# An antibody Fv against a Streptosporangiaceae helix-turn-helix protein

The starting design was an antibody Fv modelled against a helix-turn-helix protein from Streptosporangiaceae, with both of its chains on the target.

Target: MPPVETVRHNGPSIRAWRRARGLTITALSKQIEITPSYLSKVERESKTSLSLALACRLASHLKVDLEVLLREKPAVQKKVIANGP

Starting design: VH: DVQLQESGPSLVKPSQTLSLTCSVTGDINEPYARSWIRKFPGNRLEYMGYVYRATMQKYNPSLKSRISITRDTSKNQYYLDLNSVTTEDTATYYCANTHMRYWGQGTLVTVSA VL: DIVLTQSPATLSVTPGNSVSLSCRASQSALAHYHWYQQKSHESPRLLIKYATTHHSGIPSRFSGSGSGTDFTLSINSVETEDFGMYFCQQASMTYKTFGGGTKLEIK

Backbone model:
């Protein structure tokens, strides 16, 4: 079987959308079949990544696009190319 | 820096499939969604959909029976296929990455008999 | 669907004056609203992300504000290079939607 694919989640965004949907940690964790303690760690980012499958379940139950719940990568990490050779 | 460039035909006949390629430089295998957007005459923008990673696609419901967005990671390219086009599909087509920080130059596609 | 209504459709301004462009959403997307500028024959350029955050390299005369369903792009001391179309976008739902645009033109 292929390795579990992971994503860098945005914990504050997950918390904000959970609250916007009127869900407690207990209610949401039950819906996505994880413990309340695990979801709390996800929102506080003491867990630094999620499986893609769990992230998709979160997005589905929060009724938002998956990418809303993910960390944005830096726009550029490559060296600036000097002006001409 | 990330650069995106659209390529494909500028003229397509009604009922045919519009096929465009987005070539990406600067970001290989990045985890961002890869999007297609079009601008109609009259300056209306429409988000068409995206592909995320290898196999996850999301499409605008108004297009979902006609649209396919796919990716070739070996070439750092992704593609738009829009089936059964009509003159109402005449637009400038843009590719863009997730968060739409980088956009291609756009390519005008005219659908005409 | 989140419908975005931009107003005014056209805004005429003398360079040096300040303007505000409005975007109203049919329902909240929290802070997932973005502003783009598009000049003639160019691709859109991201100005403001997440309602208030400048994208890299955007002049400080552009600012975003608002919350809930009402948000505003402000341009302090408009310059001649600023004329063109401005679009708001929501990005919270599975597919994004754009407002109809505001044309900023010289008075």
């Amino acid at each position: 079987m292929p390795p579990v694919e992971t994503v860098r989640h945005n914990g504050p965004s997950i918390r904000a959308w959970r609250r916007a949907r009127g869900l407690t940690i207990t209610a949401l964790s039950k819906q996505i079949e994880i413990t309340p303690s695990y979801l709390s760690k996800v929102e506080r980012e003491s867990k630094t990544s999620l499986s893609l499958a769990l992230a998709c379940r979160l997005a589905s139950h929060l009724k938002v696009d998956l990418e809303v719940l993910l960390r944005e990568k830096p726009a550029v990490q490559k060296k600036v190319i000097a002006n001409g050779p | 820096d990330v650069q995106l460039q659209e390529s494909g035909p500028s003229l397509v006949k009604p009922s045919q499939t519009l096929s465009l390629t987005c070539s990406v430089t600067g970001d290989i295998n990045e985890p961002y969604a890869r999007s297609w957007i079009r601008k109609f005459p009259g300056n209306r923008l429409e988000y068409m959909g995206y592909v995320y990673r290898a196999t996850m696609q999301k499409y605008n419901p108004s297009l979902k029976s006609r649209i396919s967005i796919t990716r070739d990671t070996s070439k750092n390219q992704y593609y738009l296929d829009l089936n059964s086009v009509t003159t109402e599909d005449t637009a400038t087509y843009y590719c863009a990455n997730t968060h739409m920080r980088y956009w291609g130059q756009g390519t005008l596609v005219t659908v005409s008999a | 669907d989140i419908v975005l209504t931009q107003s005014p459709a056209t805004l005429s301004v003398t360079p040096g004056n300040s303007v505000s462009l409005s975007c109203r959403a049919s329902q909240s997307a929290l802070a997932h609203y973005h502003w783009y500028q598009q000049k003639s024959h160019e691709s859109p350029r991201l100005l403001i992300k997440y309602a208030t955050t400048h994208h890299s390299g955007i002049p400080s005369r552009f600012s975003g504000s608002g919350s809930g369903t009402d948000f505003t792009l402000s341009i302090n001391s408009v310059e001649t290079e600023d004329f063109g179309m401005y679009f708001c976008q929501q990005a919270s739902m599975t597919y994004k939607t754009f407002g109809g645009g505001t044309k900023l033109e010289i008075k």

Binder residues carry H: for heavy or L: for light and are numbered sequentially along each chain; target residues have no prefix. All structures and effects on binding were computed rather than measured, from how a structure predictor judged the interface.

The interface centred on two acids. Asp65 was held by H:Tyr50, L:Lys96 and the backbone of L:Ser92, and Glu67 by H:Thr98 and the backbone of H:Ala33. On one flank, H:Tyr52 and H:Met56 covered a hydrophobic patch of Leu52, Cys56, Leu66 and Leu70. On the other, L:Leu30 and L:His32 lay against Trp17. At the edges, H:Arg53 paired with Glu5 and H:Arg101 with Glu72.

## Round 1: H:His99→Arg

The H:His99→Arg variant had higher predicted affinity than the starting design and became the incumbent, the design on which further replacements were made. In CDR-H3, histidine had only packed against Glu72. Arginine kept that contact and added hydrogen bonds to the backbone of Glu67 and Leu70, probably because its long side chain could carry several donors to exposed carbonyls.

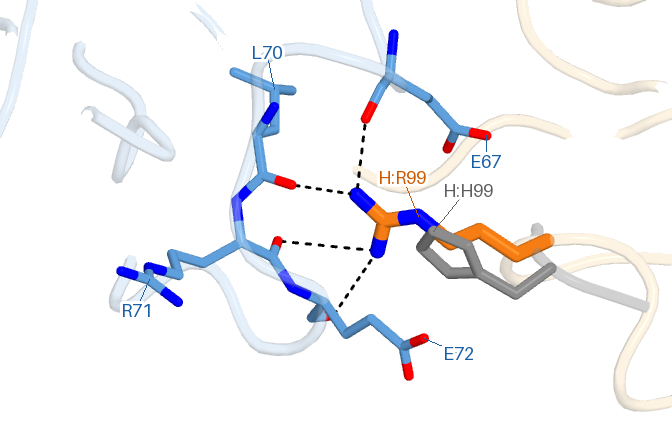
H:His99→Arg near Glu67, Leu70, Arg71 and Glu72, with the old side chain gray, the new one orange and target residues blue. These views use one predicted model apiece and draw its polar contacts as dashes; a bond that most other predictions lack is treated as absent in the text.

## Round 2: H:Tyr32→Asp, H:Met56→Asn, L:Ser28→Tyr, L:Leu30→Tyr

With these four replacements, the modelled association was strongly disfavored relative to the incumbent. No reliable pose emerged, so the new contacts were unknown. Previously, H:Tyr32 had rested on Glu72 and Lys73, H:Met56 on the hydrophobic patch, and L:Leu30 on Ala16, Trp17 and Ala20, while L:Ser28 grazed Trp17. Two small polar residues may have given up too much packing, or the new tyrosines may have crowded the helix.

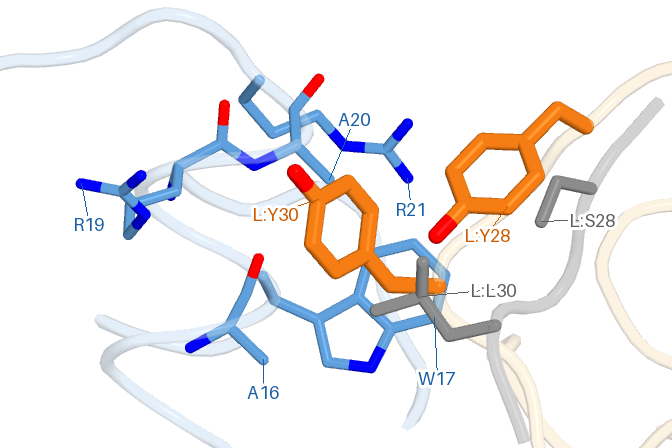
L:Leu30→Tyr and L:Ser28→Tyr, laid onto the earlier design's pose, near Ala16, Trp17 and Ala20.

## Round 3: H:Pro31→Asp, H:Ala54→Ser, H:Met56→Tyr

Carrying these three replacements, the binder was predicted to bind more tightly, and it became the incumbent. In CDR-H1, H:Asp31 formed a salt bridge with Lys73 where proline had made no lasting contact. In CDR-H2, H:Tyr56 kept methionine's packing on Cys56 and Leu66, while H:Tyr52 took over Leu52. Position 54 had no stable contact either way. The charge pair or the aromatic cover could have explained the gain, which came despite L:His32 losing its hydrogen bond to Trp17.

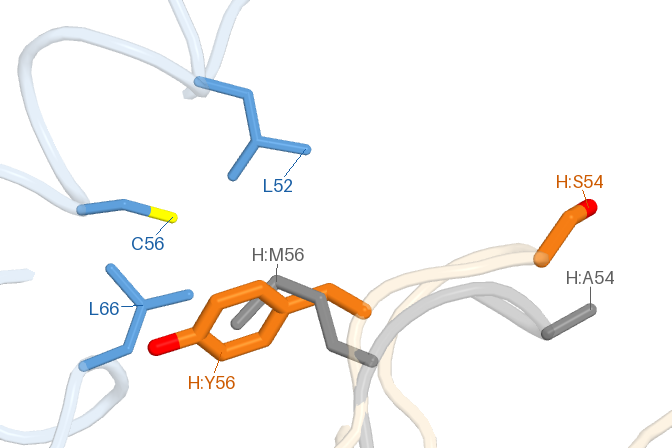
H:Met56→Tyr and H:Ala54→Ser with Leu52, Cys56 and Leu66.

## Round 4: H:Asp31→Asn, H:Tyr32→Arg, H:Tyr50→Asn, H:Arg99→Pro

The computed interaction suffered badly under this set. H:Asn31 traded the Lys73 salt bridge for a backbone bond to Arg71, and H:Arg32 paired with Glu72. However, the shorter H:Asn50 hardly reached Asp65, and H:Pro99, which has no donors, lost all of arginine's contacts. New peripheral bonds apparently could not repay central losses.

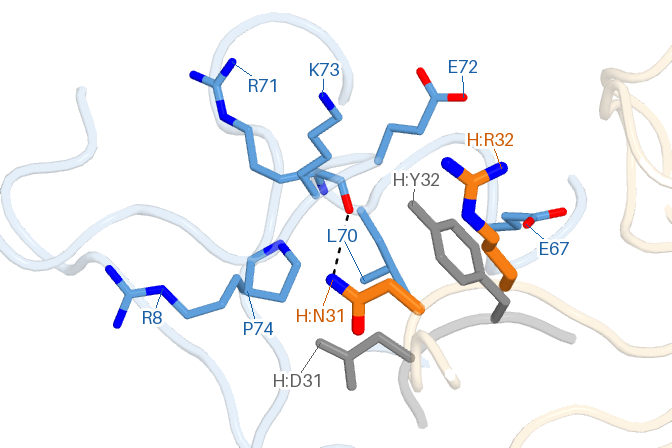
H:Asp31→Asn and H:Tyr32→Arg near Arg71, Glu72 and Lys73.

## Round 5: H:Asp31→Val, H:Arg101→Asp, L:Leu30→Ser, L:His32→Tyr

For predicted binding, this combination was highly detrimental. The complex could not be placed with confidence, leaving only the old contacts as a guide. The replacements removed the charges that had paired with Lys73 and Glu72, possibly making position 101 repulsive. They also altered both CDR-L1 residues packed against Trp17.

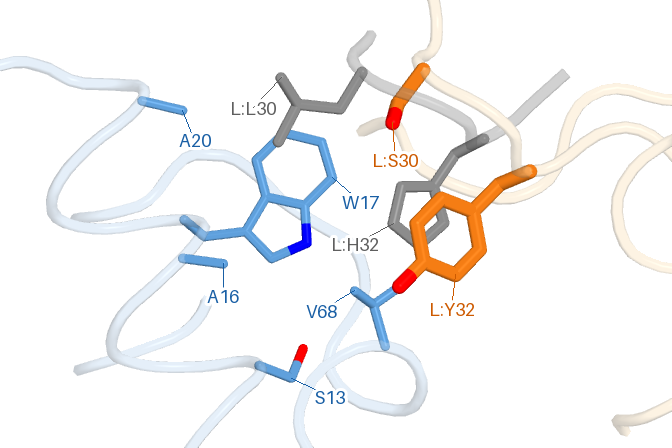
L:His32→Tyr and L:Leu30→Ser near Ala16, Trp17 and Val68.

## Round 6: H:Tyr50→Asn, L:Ala91→His, L:Ser92→Trp

This variant's predicted affinity was far below the incumbent's. In CDR-L3, L:His91 packed on Val68, and L:Trp92 added Arg21 to serine's contacts. But H:Asn50 let go of Asp65, the pose shifted, and H:Ala33 lost Glu67. The added bulk may have pushed the binder out of register.

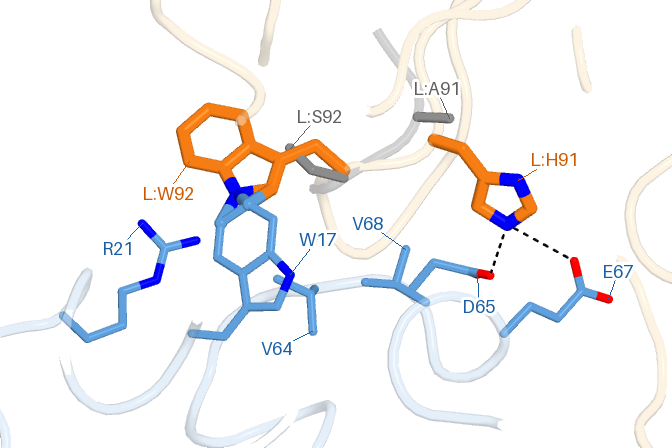
L:Ser92→Trp and L:Ala91→His near Trp17, Arg21, Asp65 and Val68.

## Round 7: H:Tyr52→Ile, H:Arg53→Trp, L:Leu30→Ile

For the binder carrying these replacements, the modelled association was less favorable than the incumbent's. H:Tyr52 had spanned Val7, Leu52, Leu66 and Leu70, whereas the smaller isoleucine reached only Leu52 and Leu66. H:Trp53 kept the bond to the Thr6 backbone but could not form a salt bridge with Glu5. L:Ile30 still packed on Trp17, while H:Ala33 again lost Glu67.

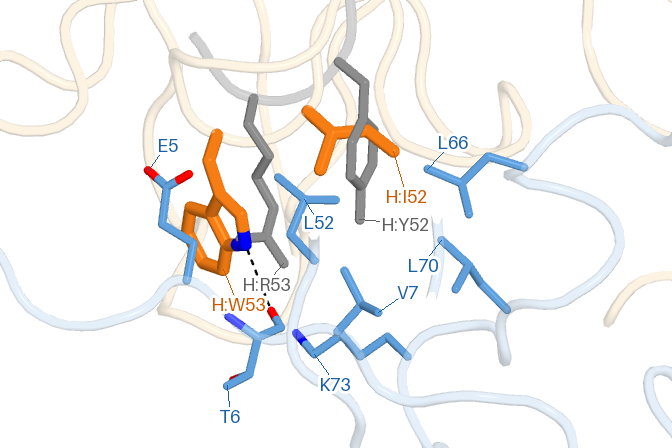
H:Arg53→Trp and H:Tyr52→Ile near Glu5, Thr6, Leu52 and Leu66.

## Round 8: H:Tyr52→Arg, L:Ala29→Arg, L:Ala91→Tyr, L:Thr94→Ser

With these changes, the binder was expected to bind far less tightly. H:Arg52 left the hydrophobic patch for a salt bridge with Glu67, L:Tyr91 pressed against Glu67 and Val68, and H:Ala33 lost its hold on that glutamate. L:Arg29 and L:Ser94 made little or no contact. Uncovering the patch was a plausible cost.

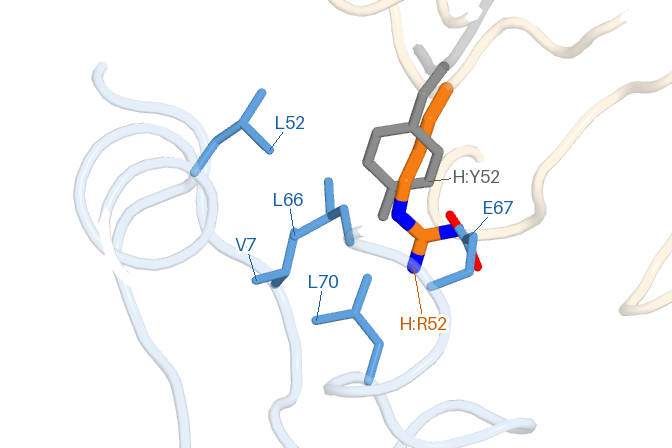
H:Tyr52→Arg with Val7, Leu52, Leu66, Glu67 and Leu70.

## Round 9: H:Arg53→Leu

The predicted interaction suffered with H:Arg53→Leu alone. Leucine packed on Glu5 but lost both the salt bridge and the hydrogen bond to the Thr6 backbone. New bonds from H:Ser54 to Glu5 did not compensate, nor did removing a positive charge near Lys73. Arginine's polar contacts therefore seemed to matter at this edge.

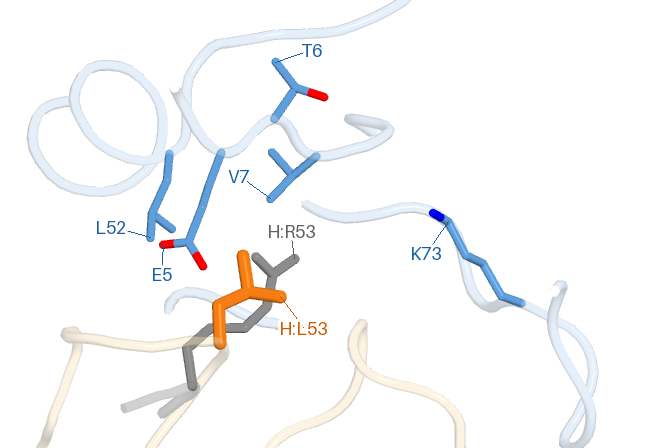
H:Arg53→Leu near Glu5, Thr6 and Lys73.

## Round 10: H:Asp31→Asn, H:Tyr50→Arg, H:Arg101→Ser

These replacements were very detrimental to modelled binding. H:Arg50 made a salt bridge to Asp65 in place of tyrosine's hydrogen bond and packing, but the neutral H:Asn31 and H:Ser101 gave up the bridges to Lys73 and Glu72. H:Ala33 also lost Glu67, so the blame could not be assigned to one position.

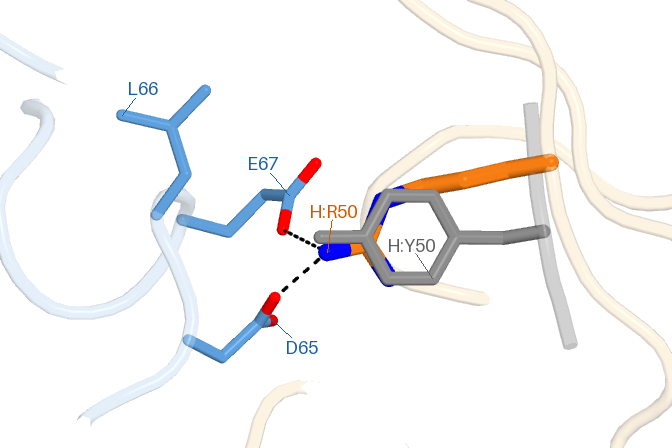
H:Tyr50→Arg with Asp65, Leu66 and Glu67.

## Round 11: H:Tyr32→Leu, H:Tyr52→Leu, H:Arg53→Gly

Predicted affinity was lower for this variant than for the incumbent. H:Leu52 kept only Leu52 of tyrosine's partners, H:Gly53 merely brushed Glu5, and position 32 remained marginal. The bond from H:Ala33 to Glu67 and the bridge from H:Arg101 to Glu72 disappeared too. The smaller side chains probably left CDR-H2 too little surface to offer.

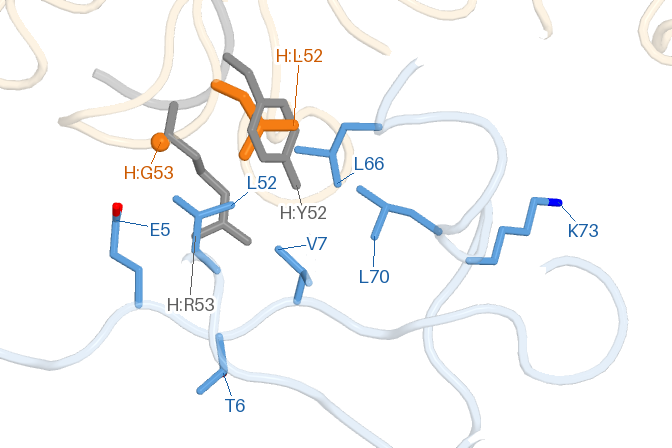
H:Tyr52→Leu and H:Arg53→Gly near Glu5, Val7, Leu52 and Leu66.

## Round 12: H:Asp31→Thr, H:Arg53→Tyr, L:Ser28→Asn

The computed association of this variant was heavily disfavored. H:Tyr53 kept the Thr6 bond and packed on Glu5, Val7 and Leu52, while H:Thr31 and L:Asn28 found no steady partner. The salt bridges to Glu5 and Lys73 were both gone, although the contacts did not fully explain so large a drop.

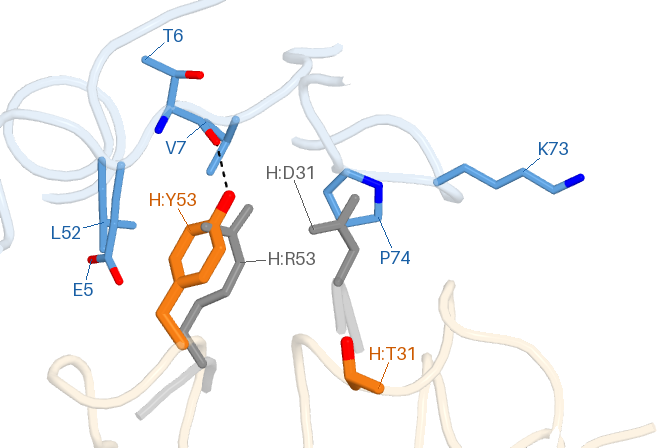
H:Arg53→Tyr and H:Asp31→Thr near Glu5, Val7, Leu52 and Lys73.

## Round 13: H:Tyr32→Met, H:Ala33→Pro, H:Tyr52→Arg, H:Arg101→Asn

With this set, the binder was predicted to hold the target much more weakly. H:Pro33 still packed on Glu67 but, lacking an amide hydrogen, could not donate the backbone bond. H:Arg52 again abandoned the patch for Glu67, from which H:Arg99 disengaged. H:Met32 gained packing on Glu72, but H:Asn101 lost the salt bridge there.

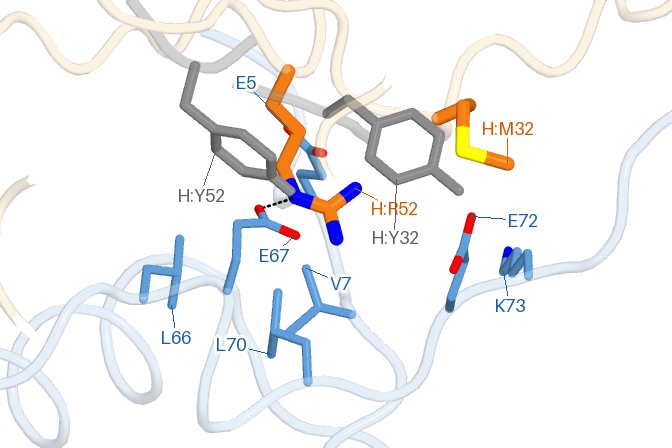
H:Tyr52→Arg and H:Tyr32→Met near Leu66, Glu67, Leu70 and Glu72.

## Round 14: H:Arg99→Lys, L:Ser28→Met, L:Ala91→Gly

The modelled interaction suffered greatly from these three changes. H:Lys99 retained the charge and the packing on Glu72 but lost the backbone bonds to Glu67 and Leu70. The two light-chain positions had little contact before or after. This suggested that arginine's branched array of donors mattered more than its charge, though lysine was not tested alone.

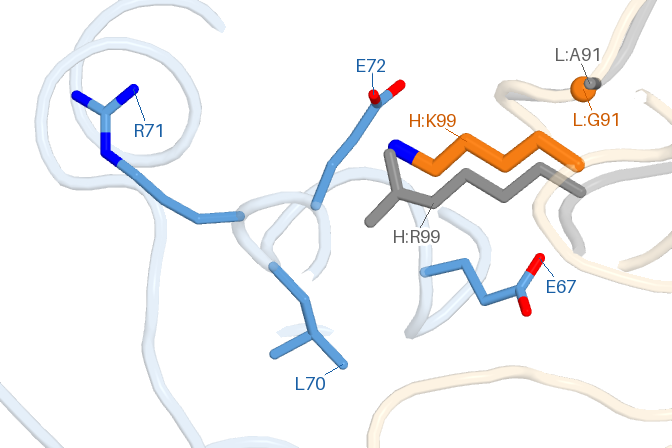
H:Arg99→Lys and L:Ala91→Gly, with Glu67, Leu70, Arg71 and Glu72 drawn.

## Round 15: L:Leu30→Met, L:Ala91→Thr, L:Met93→Ser, L:Thr94→Ser

For predicted binding, these light-chain replacements were beneficial, and the variant became the incumbent. Leucine had by then been packing only on Trp17, whereas the longer, flexible L:Met30 also reached Ala16. L:Ser94 settled against Asp65, which threonine had only grazed. L:Ser93 gave up methionine's contact with Trp17, and L:Thr91 stayed marginal. A closer fit at the helix and at Asp65 may have accounted for the gain.

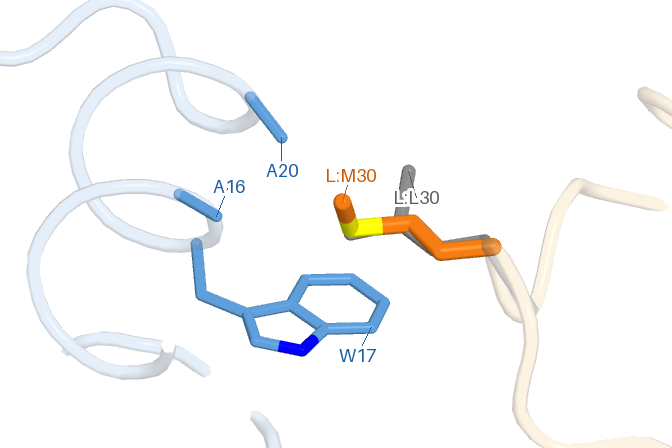
L:Leu30→Met with Ala16, Trp17 and Ala20.

## Round 16: H:Tyr52→Ile, H:Arg53→Leu, H:Tyr56→Gln, L:Tyr50→Leu

This variant had lower predicted affinity than the incumbent. H:Ile52 kept only Leu66, H:Leu53 lost the Thr6 bond, and H:Gln56 moved from Leu66 toward Leu52. In CDR-L2, L:Leu50 could not replace tyrosine's hydrogen bond to Glu72. H:Tyr32 gained contacts, but H:Ala33 lost its bond to Glu67.

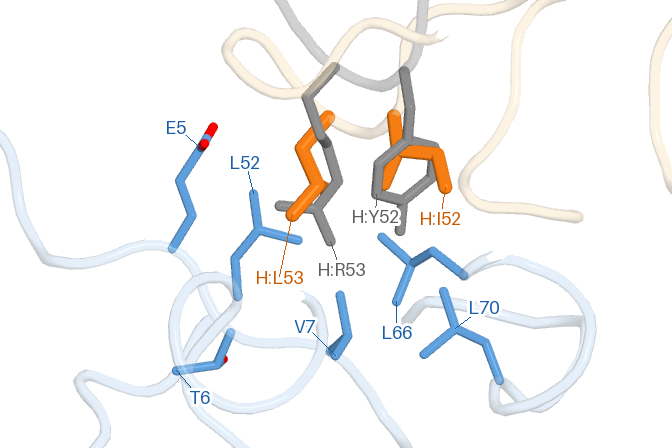
H:Tyr52→Ile and H:Arg53→Leu near Glu5, Thr6, Leu66 and Leu70.

## What the target wants from a binder

The best design was that of round 15, which also carried the replacements from rounds 1 and 3. It had a confidently modelled interface and was predicted to bind far better than the start.

Final design: VH: DVQLQESGPSLVKPSQTLSLTCSVTGDINEDYARSWIRKFPGNRLEYMGYVYRSTYQKYNPSLKSRISITRDTSKNQYYLDLNSVTTEDTATYYCANTRMRYWGQGTLVTVSA VL: DIVLTQSPATLSVTPGNSVSLSCRASQSAMAHYHWYQQKSHESPRLLIKYATTHHSGIPSRFSGSGSGTDFTLSINSVETEDFGMYFCQQTSSSYKTFGGGTKLEIK

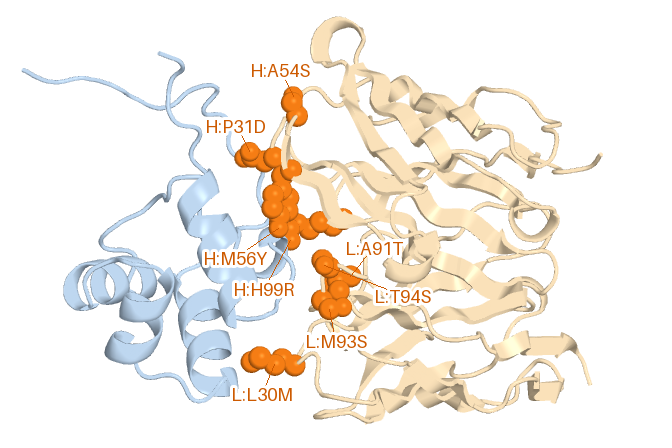
The whole final complex, with the target pale blue, the binder pale orange and side chains that differ from the start as orange spheres.

The predictions favored donors around the central acids: H:Tyr50 and the L:Ser92 backbone at Asp65, the H:Ala33 backbone at Glu67, and L:Lys96 bridging both. They favored arginine at H:99 for the backbone around Glu67 and at H:53 for the Glu5–Thr6 edge, the two preferences supported by single replacements. The hydrophobic patch appeared best covered by broad aromatic rings, H:Tyr52 and H:Tyr56. Trp17 suited a flexible nonpolar residue at L:30 beside L:His32, and Glu72 accepted a hydrogen bond from L:Tyr50.

The predictions argued against aliphatic or charged residues at H:52, proline at H:33 or H:99, bulky rings at L:91 and L:92, and removing the charges at H:31 and H:101, although those two salt bridges were not among the final design's firm contacts. These warnings came from combined replacements and so remain tentative. The most recurrent sign of weaker predicted binding was the loss of the backbone bond from H:Ala33 to Glu67.